An arginine on one of the target's helices lay near the heart of the site, with a glutamate beside it and another arginine in the loop just beyond. The target was an AAA family ATPase from Actinomycetes, possibly a single domain of it, and the binder was a nanobody. No experimental measurements were used: all structures and binding effects were computational predictions.

Target sequence: MRAVVITGAPGVGKTRLGHQLVTRYGMPAAAMDCDPIVHPWNGGEEVYDLMASTVRAALPVYREWGARVVIVTGVVLAGRAYERFQKVFEELGAEAVYYGLRADPEALAARIESDAGGRLFVEGRLAERHLDAEVPDVPGVRLVDTTRLTLMEVADAVAALERADLGPTVTGG

Starting nanobody: QVQLQESGGGLVQPGGSLRLSCAASGSVSSIVNEGWYRQPPGKQREWVATIKKDGTTFYADSVKGRFAISRDNAKNTVYLQMNDLKPEDTAVYYCNAATLTSESWGQGTQVTVSS

Predicted structure:
Amino acid sequence: MRAVVITGAPGVGKTRLGHQLVTRYGMPAAAMDCDPIVHPWNGGEEVYDLMASTVRAALPVYREWGARVVIVTGVVLAGRAYERFQKVFEELGAEAVYYGLRADPEALAARIESDAGGRLFVEGRLAERHLDAEVPDVPGVRLVDTTRLTLMEVADAVAALERADLGPTVTGG
Amino acid sequence: QVQLQESGGGLVQPGGSLRLSCAASGSVSSIVNEGWYRQPPGKQREWVATIKKDGTTFYADSVKGRFAISRDNAKNTVYLQMNDLKPEDTAVYYCNAATLTSESWGQGTQVTVSS
């Protein structure tokens, strides 16, 4: 089973991106968003432990359902969070791939301001865990520049990279 | 631990048929789904078919109507019946079995479709 982790800059719609991608694999695929379901009272490093534990508990459910690809969004790879996710995927025998969505600071600011009164603003959501995609210290994280891309164009870019790994069953936009 | 062994590959003419077998041993009661992948020459491994524990089957679009996956629970063996074979079906075929917390792969069996 392939775990496709998508993290990074807010305002791109990573949950909607996951929904757009699941239909493009040509094999059983599912998406999960950790963001709405992982809210510990203390916020610190325990957020990352709870996120990793949630993914650890959920992936077997998707595997039993028959998923060959699970897209994981609403996670942060800041600090030691990357190591926690790697351990989960290794213990479950899942092949992980990581996508870091980035955008130029002015594009991020414009997206946040244009969403005035929206979800990003209401959540106080220049919060550090969503504003800057922290790239793990290890090689292999795939950066996707979203500065000038719509959600569908981001989906097309990720799908093209996935097709390079998985072959022509993955369709482009 | 689950161990898998494929068999049944070979050389066949276009339009022909082959049946692949995948015998499972070890912790076979832990298996929740099984499937077949293939790797064409010089290309990435691609998914072909899945059979779930409840008997539900899924197929890649490229093989629908030509291939059938099945399982014999008494023999702990999964089959891939391949009909109307085409040159593009030439690949090493791998079986796969998943438990809730792990996956196992066979060593692969070569299928060559050549006129």

Residues were numbered sequentially along each chain, without an antibody numbering scheme. The target's helix carried Pro60, Arg63, Glu64 and Trp65, and the loop carried Arg68. The nanobody met this surface with all three CDR loops and several framework residues. Each trial made substitutions in the running best, initially the starting nanobody, and was compared with it.

The first trial combined N33E and T101F. The binder's Asn33, in CDR1, had hydrogen-bonded to the target's Arg68 and Arg63 backbone, while Thr101, in CDR3, had rested against the target's Leu92. The variant was predicted to lose much of its affinity. It could not be placed reliably on the target, and neither substitution could be singled out as the cause.

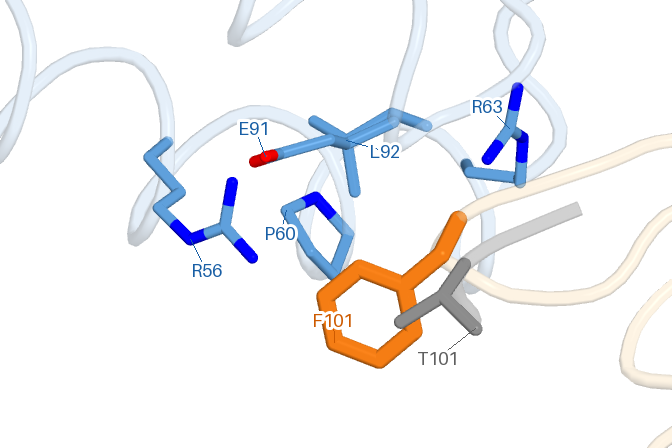
T101F on the earlier design's pose near the target's Pro60, Arg63 and Leu92, with the old side chain gray, the new one orange and target residues blue. In every panel, a dashed line is a polar contact in that particular model; only those that persist from model to model count as bonds in the text.

The next trial paired F58Y in CDR2 with A98S in CDR3, where the original side chains had touched the target's Pro28 and Arg63, respectively. The pair was likely a wash for predicted affinity and was not kept. Both contacts persisted, Ser98 added a hydrogen bond to the target's Arg68, and the binder's Glu103 formed a salt bridge with that arginine. The extra polar contacts may only have repaid the cost of shedding water.

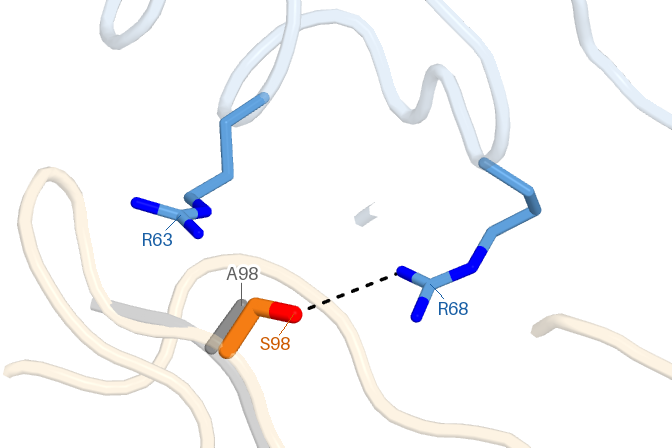
A98S beside the target's Arg63 and Arg68.

E103D shortened a CDR3 glutamate that had lain against the target's Met1 and Arg63, hydrogen-bonding to the backbone of the former and forming a salt bridge with the latter. The substitution was computed to be neutral for affinity and was set aside. Asp103 kept those polar links and also paired with the target's Arg68, but the binder's Asn33 lost its bond to Arg68 and Ala98 left Arg63. Gains and losses plausibly cancelled.

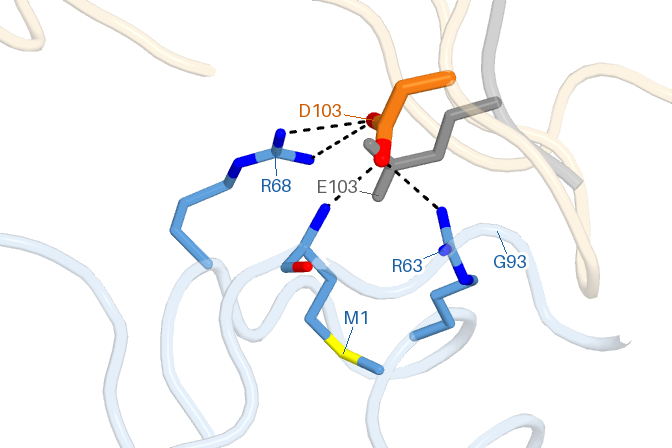
E103D with the target's Met1, Arg63 and Arg68.

E103D was then combined with N96Q, which lengthened a CDR3 asparagine that had hydrogen-bonded to the target's Arg68. Incorporating both was predicted to boost affinity, and this design became the running best. Gln96 only grazed Arg68, which also lost its bond to Asn33, while Asp103 formed its salt bridge with Arg68 in place of Arg63. The framework's Gln44 gained contacts with the target's Leu166 and Gly167, and Glu46 with Thr169. Since E103D alone had been neutral, N96Q apparently mattered, at least in this pairing, perhaps by letting the nanobody settle differently.

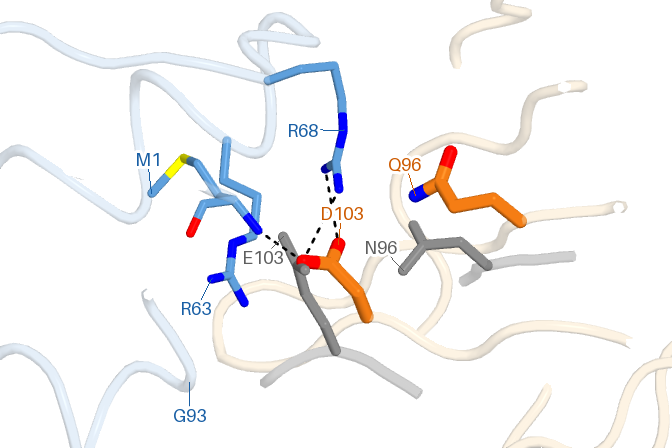
E103D and N96Q with the target's Met1, Arg63 and Arg68.

L100Y replaced a CDR3 leucine that had sat against the target's Pro60 and Glu64. When it was introduced, the modelled complex was far weaker. Tyr100 retained both contacts and added hydrogen bonds to Glu64 and, through its backbone, to Arg63, so the contacts offered no explanation for the loss.

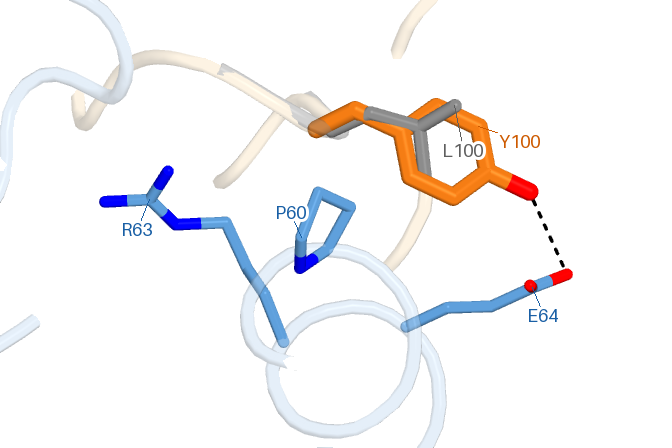
L100Y near the target's Pro60, Arg63 and Glu64.

S102R and D103S altered neighbouring CDR3 positions. Ser102 had only brushed the target's Arg63 and Leu92, whereas Asp103 had engaged Arg68 and the Met1 backbone. Carrying both, the binder was expected to bind far worse than the running best. No dependable pose emerged. Removing an acid beside the target's arginines was a plausible cause, although the substitutions were not separated.

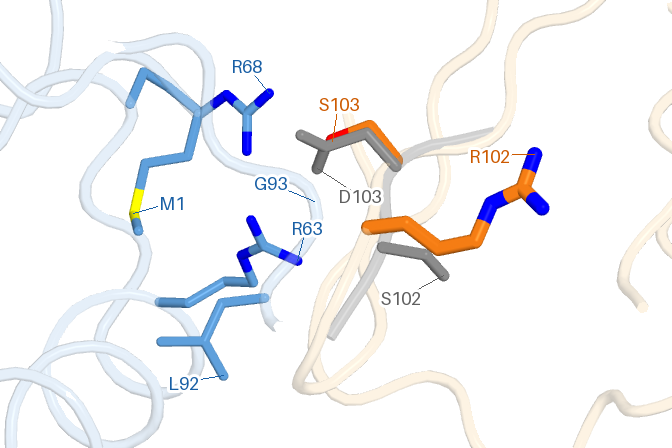
D103S and S102R on the earlier design's pose, near the target's Met1, Arg63, Arg68 and Leu92.

The same serine and aspartate were next changed by S102N and D103L. This variant was predicted to lose affinity heavily, and its placement was uncertain. Leucine could not form the salt bridge to the target's Arg68, which may have been the reason, though Asn102 could also have contributed.

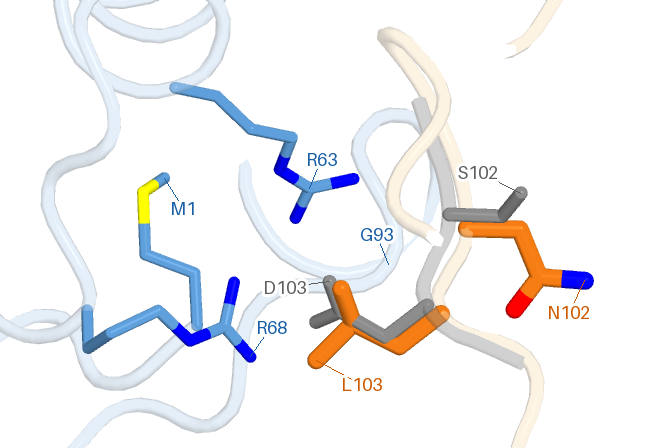
D103L and S102N on the earlier design's pose, near the target's Met1, Arg63 and Arg68.

Q96D and L100W replaced the glutamine at the edge of the target's Arg68 and the leucine against Pro60 and Glu64. Together they were likely a major setback for predicted affinity. The model found no convincing arrangement of the complex. An acid near Arg68 might have seemed complementary, but its effect could not be distinguished from that of the bulky tryptophan.

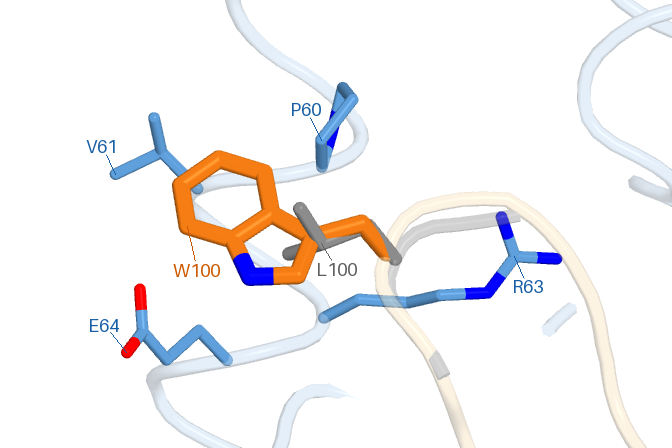
L100W near the target's Pro60, Val61, Arg63 and Glu64.

Q96H changed only the glutamine that grazed the target's Arg68. The substitution sharply reduced computed affinity. His96 pressed more closely against Arg68, but the binder's Glu46 lost the target's Thr169, and Thr101 lost a backbone hydrogen bond with the target's Gly93. The rigid ring may have shifted the nanobody at the expense of contacts elsewhere.

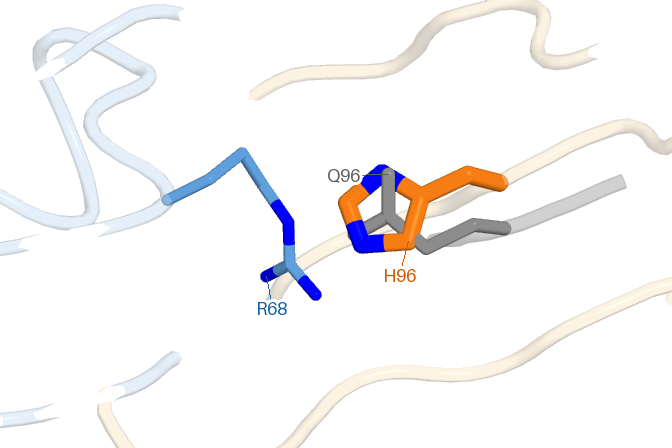
Q96H beside the target's Arg68.

L100F and D103R replaced the leucine on the target's helix and the aspartate paired with its Arg68. Incorporating them was predicted to reduce affinity greatly, and no trustworthy pose was obtained. Charge reversal at position 103 would be expected to repel the target's Arg63 and Arg68, although a share for Phe100 could not be excluded.

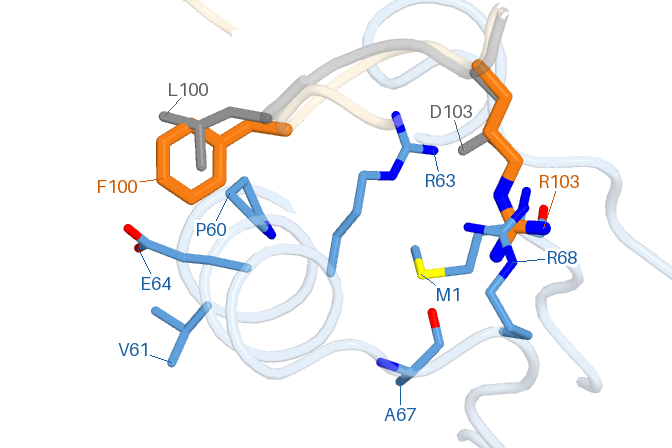
D103R and L100F on the earlier design's pose, near the target's Pro60, Arg63, Glu64 and Arg68.

S102G removed a side chain from a residue only lightly touching the target's Arg63 and Leu92. With it, the modelled complex was much weaker. Gly102 remained peripheral, but the binder's Leu100 lost the target's Glu64, Gln44 lost Gly167 and Glu46 lost Thr169. Glycine's flexibility may have unsettled CDR3 and with it the wider fit.

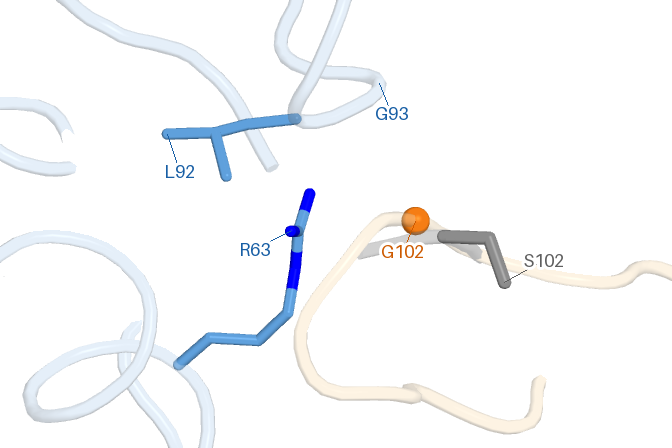
S102G near the target's Arg63, Leu92 and Gly93.

N33S and S102H changed the asparagine bonded to the target's Arg63 backbone and that same peripheral serine. Carrying them, the binder was predicted to bind much worse than the running best. Its position on the target was unresolved. Serine may have been too short to preserve the backbone bond, but His102 was an equally possible cause.

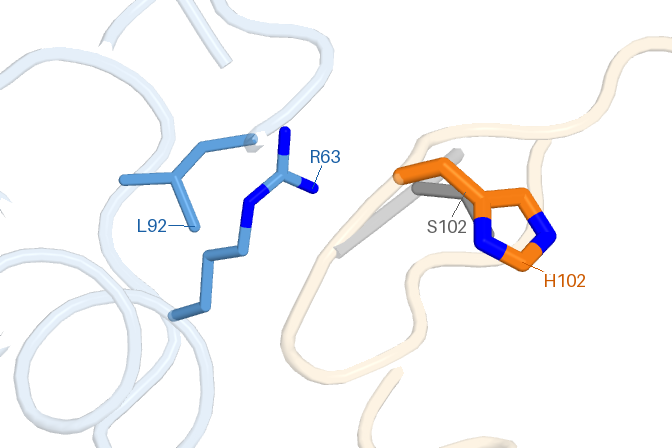
S102H near the target's Arg63 and Leu92.

T101L replaced a threonine that had leaned on the target's Leu92 and shared a backbone hydrogen bond with Gly93. The variant was computed to keep about the same affinity and was not adopted. Leu101 made only glancing contacts, including with Leu92 and Gly93, suggesting that close packing here was not essential.

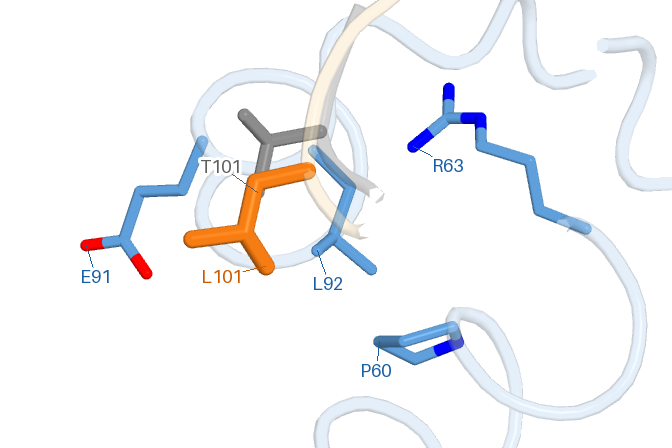
T101L near the target's Pro60, Arg63, Glu91 and Leu92.

L100R and S102R replaced the leucine against the target's Pro60 and Glu64 and the serine near its Leu92. The pair was likely an improvement in predicted affinity and became the running best. Arg100 stayed on Pro60, formed a salt bridge with Glu64 and bonded through its backbone to Arg63, while Arg102 reached the backbone of the target's Glu91. Long side chains with charged tips plausibly suited both spots, though the credit could not be divided. The result also pointed to D103S as the liability in the earlier S102R pairing.

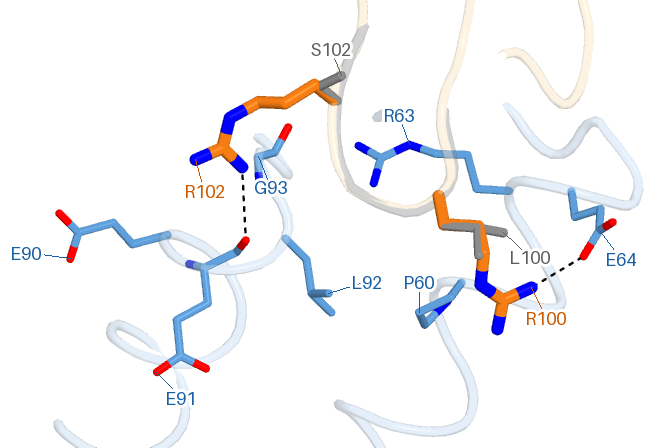
L100R and S102R with the target's Pro60, Arg63, Glu64 and Glu91.

F58W enlarged the CDR2 ring resting on the target's Pro28. The substitution enhanced computed affinity and was carried forward. Trp58 covered Pro28 and extended to the target's Trp65 and Gly66, although the framework's Trp47 lost contact with the target's Gly26. The broader indole probably filled space that phenylalanine, and earlier tyrosine, had not reached.

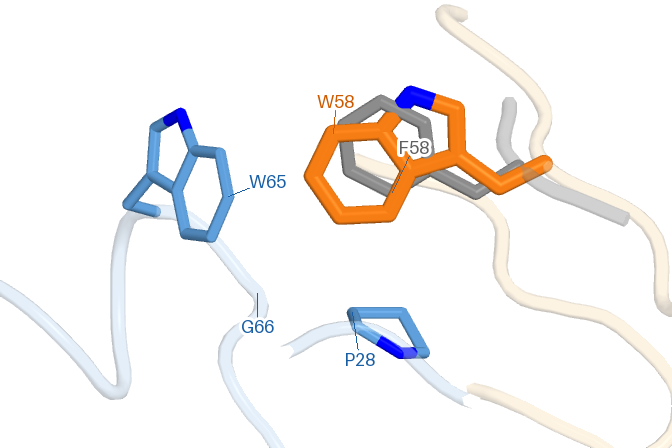
F58W with the target's Pro28, Trp65 and Gly66.

R100F exchanged the arginine that lay on the target's Pro60 and paired with Glu64. Incorporating it was predicted to reduce affinity. Phe100 touched both residues and kept the backbone bond to Arg63, so the missing salt bridge was the likely cost.

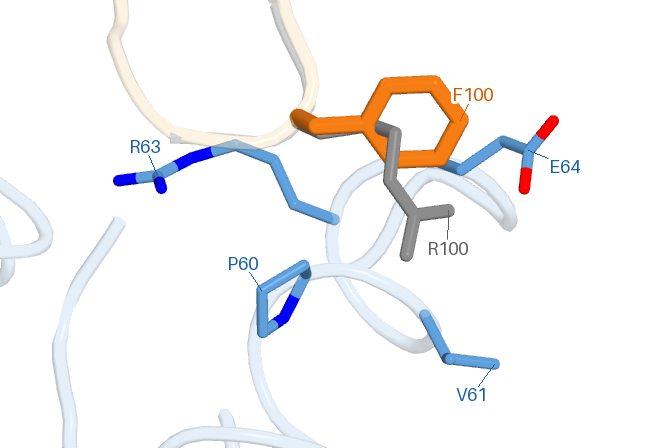
R100F near the target's Pro60, Arg63 and Glu64.

R100I put a branched hydrophobic residue in place of the same arginine. When it was introduced, the modelled complex was weaker. Ile100 retained only the backbone bond to the target's Arg63, apparently lacking both the shape to cover Pro60 and the charge to engage Glu64.

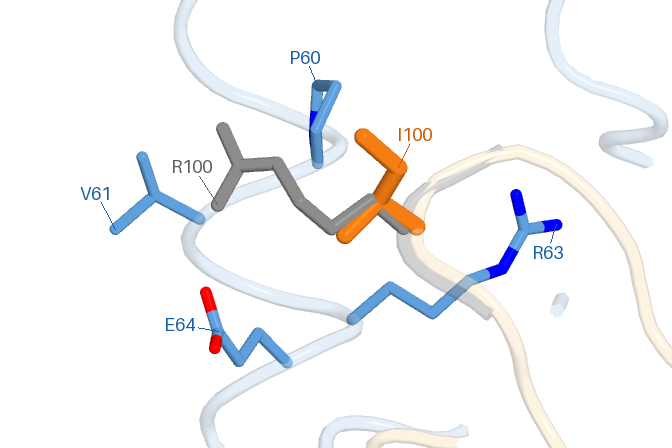
R100I near the target's Pro60, Arg63 and Glu64.

K52A and R100P changed that arginine together with a CDR2 lysine that had lain along the target's Trp65 and bonded to its backbone. Carrying both, the binder was expected to bind far worse than the running best. Ala52 scarcely reached Trp65, and Pro100 kept only the backbone bond to Arg63. The binder's Asn33, Tyr37 and Gln44 also lost contacts. Removing both long side chains probably loosened the hold on the helix, in unknown proportions.

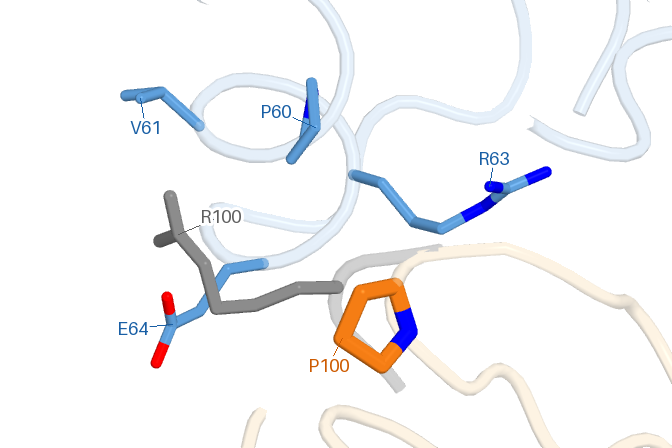
R100P near the target's Pro60, Arg63 and Glu64.

The best design overall carried F58W, N96Q, L100R, S102R and E103D. It was predicted to bind far better than the starting nanobody, with a confidently modelled interface.

Final nanobody: QVQLQESGGGLVQPGGSLRLSCAASGSVSSIVNEGWYRQPPGKQREWVATIKKDGTTWYADSVKGRFAISRDNAKNTVYLQMNDLKPEDTAVYYCQAATRTRDSWGQGTQVTVSS

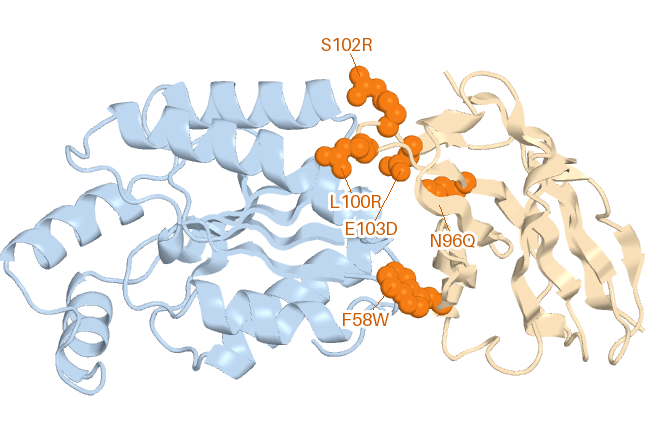
The final complex, with the target pale blue, the binder pale orange and side chains that differ from the start as orange spheres.

For this target, the predictions favored a binder that matched the charges around the helix. Position 103 called for an acid facing the target's Arg63 and Arg68, and position 100 for an arginine lying across Pro60 to reach Glu64. Arginine at 102, reaching the Glu91 backbone, was favored in combination with Arg100, as was glutamine at 96 alongside Asp103. Tryptophan at 58 suited the surface formed by the target's Pro28, Trp65 and Gly66. The binder's Asn33 and Lys52 bonded to the helix backbone and seemed worth keeping, while framework residues Tyr37, Gln44, Glu46 and Trp47 broadened the interface.

The predictions disfavored aromatic residues or isoleucine at 100, histidine at 96, glycine at 102 and every variant lacking an acid at 103, although that acid, like Asn33 and Lys52, was never removed on its own. Added hydrogen bonds did not by themselves ensure better predicted binding.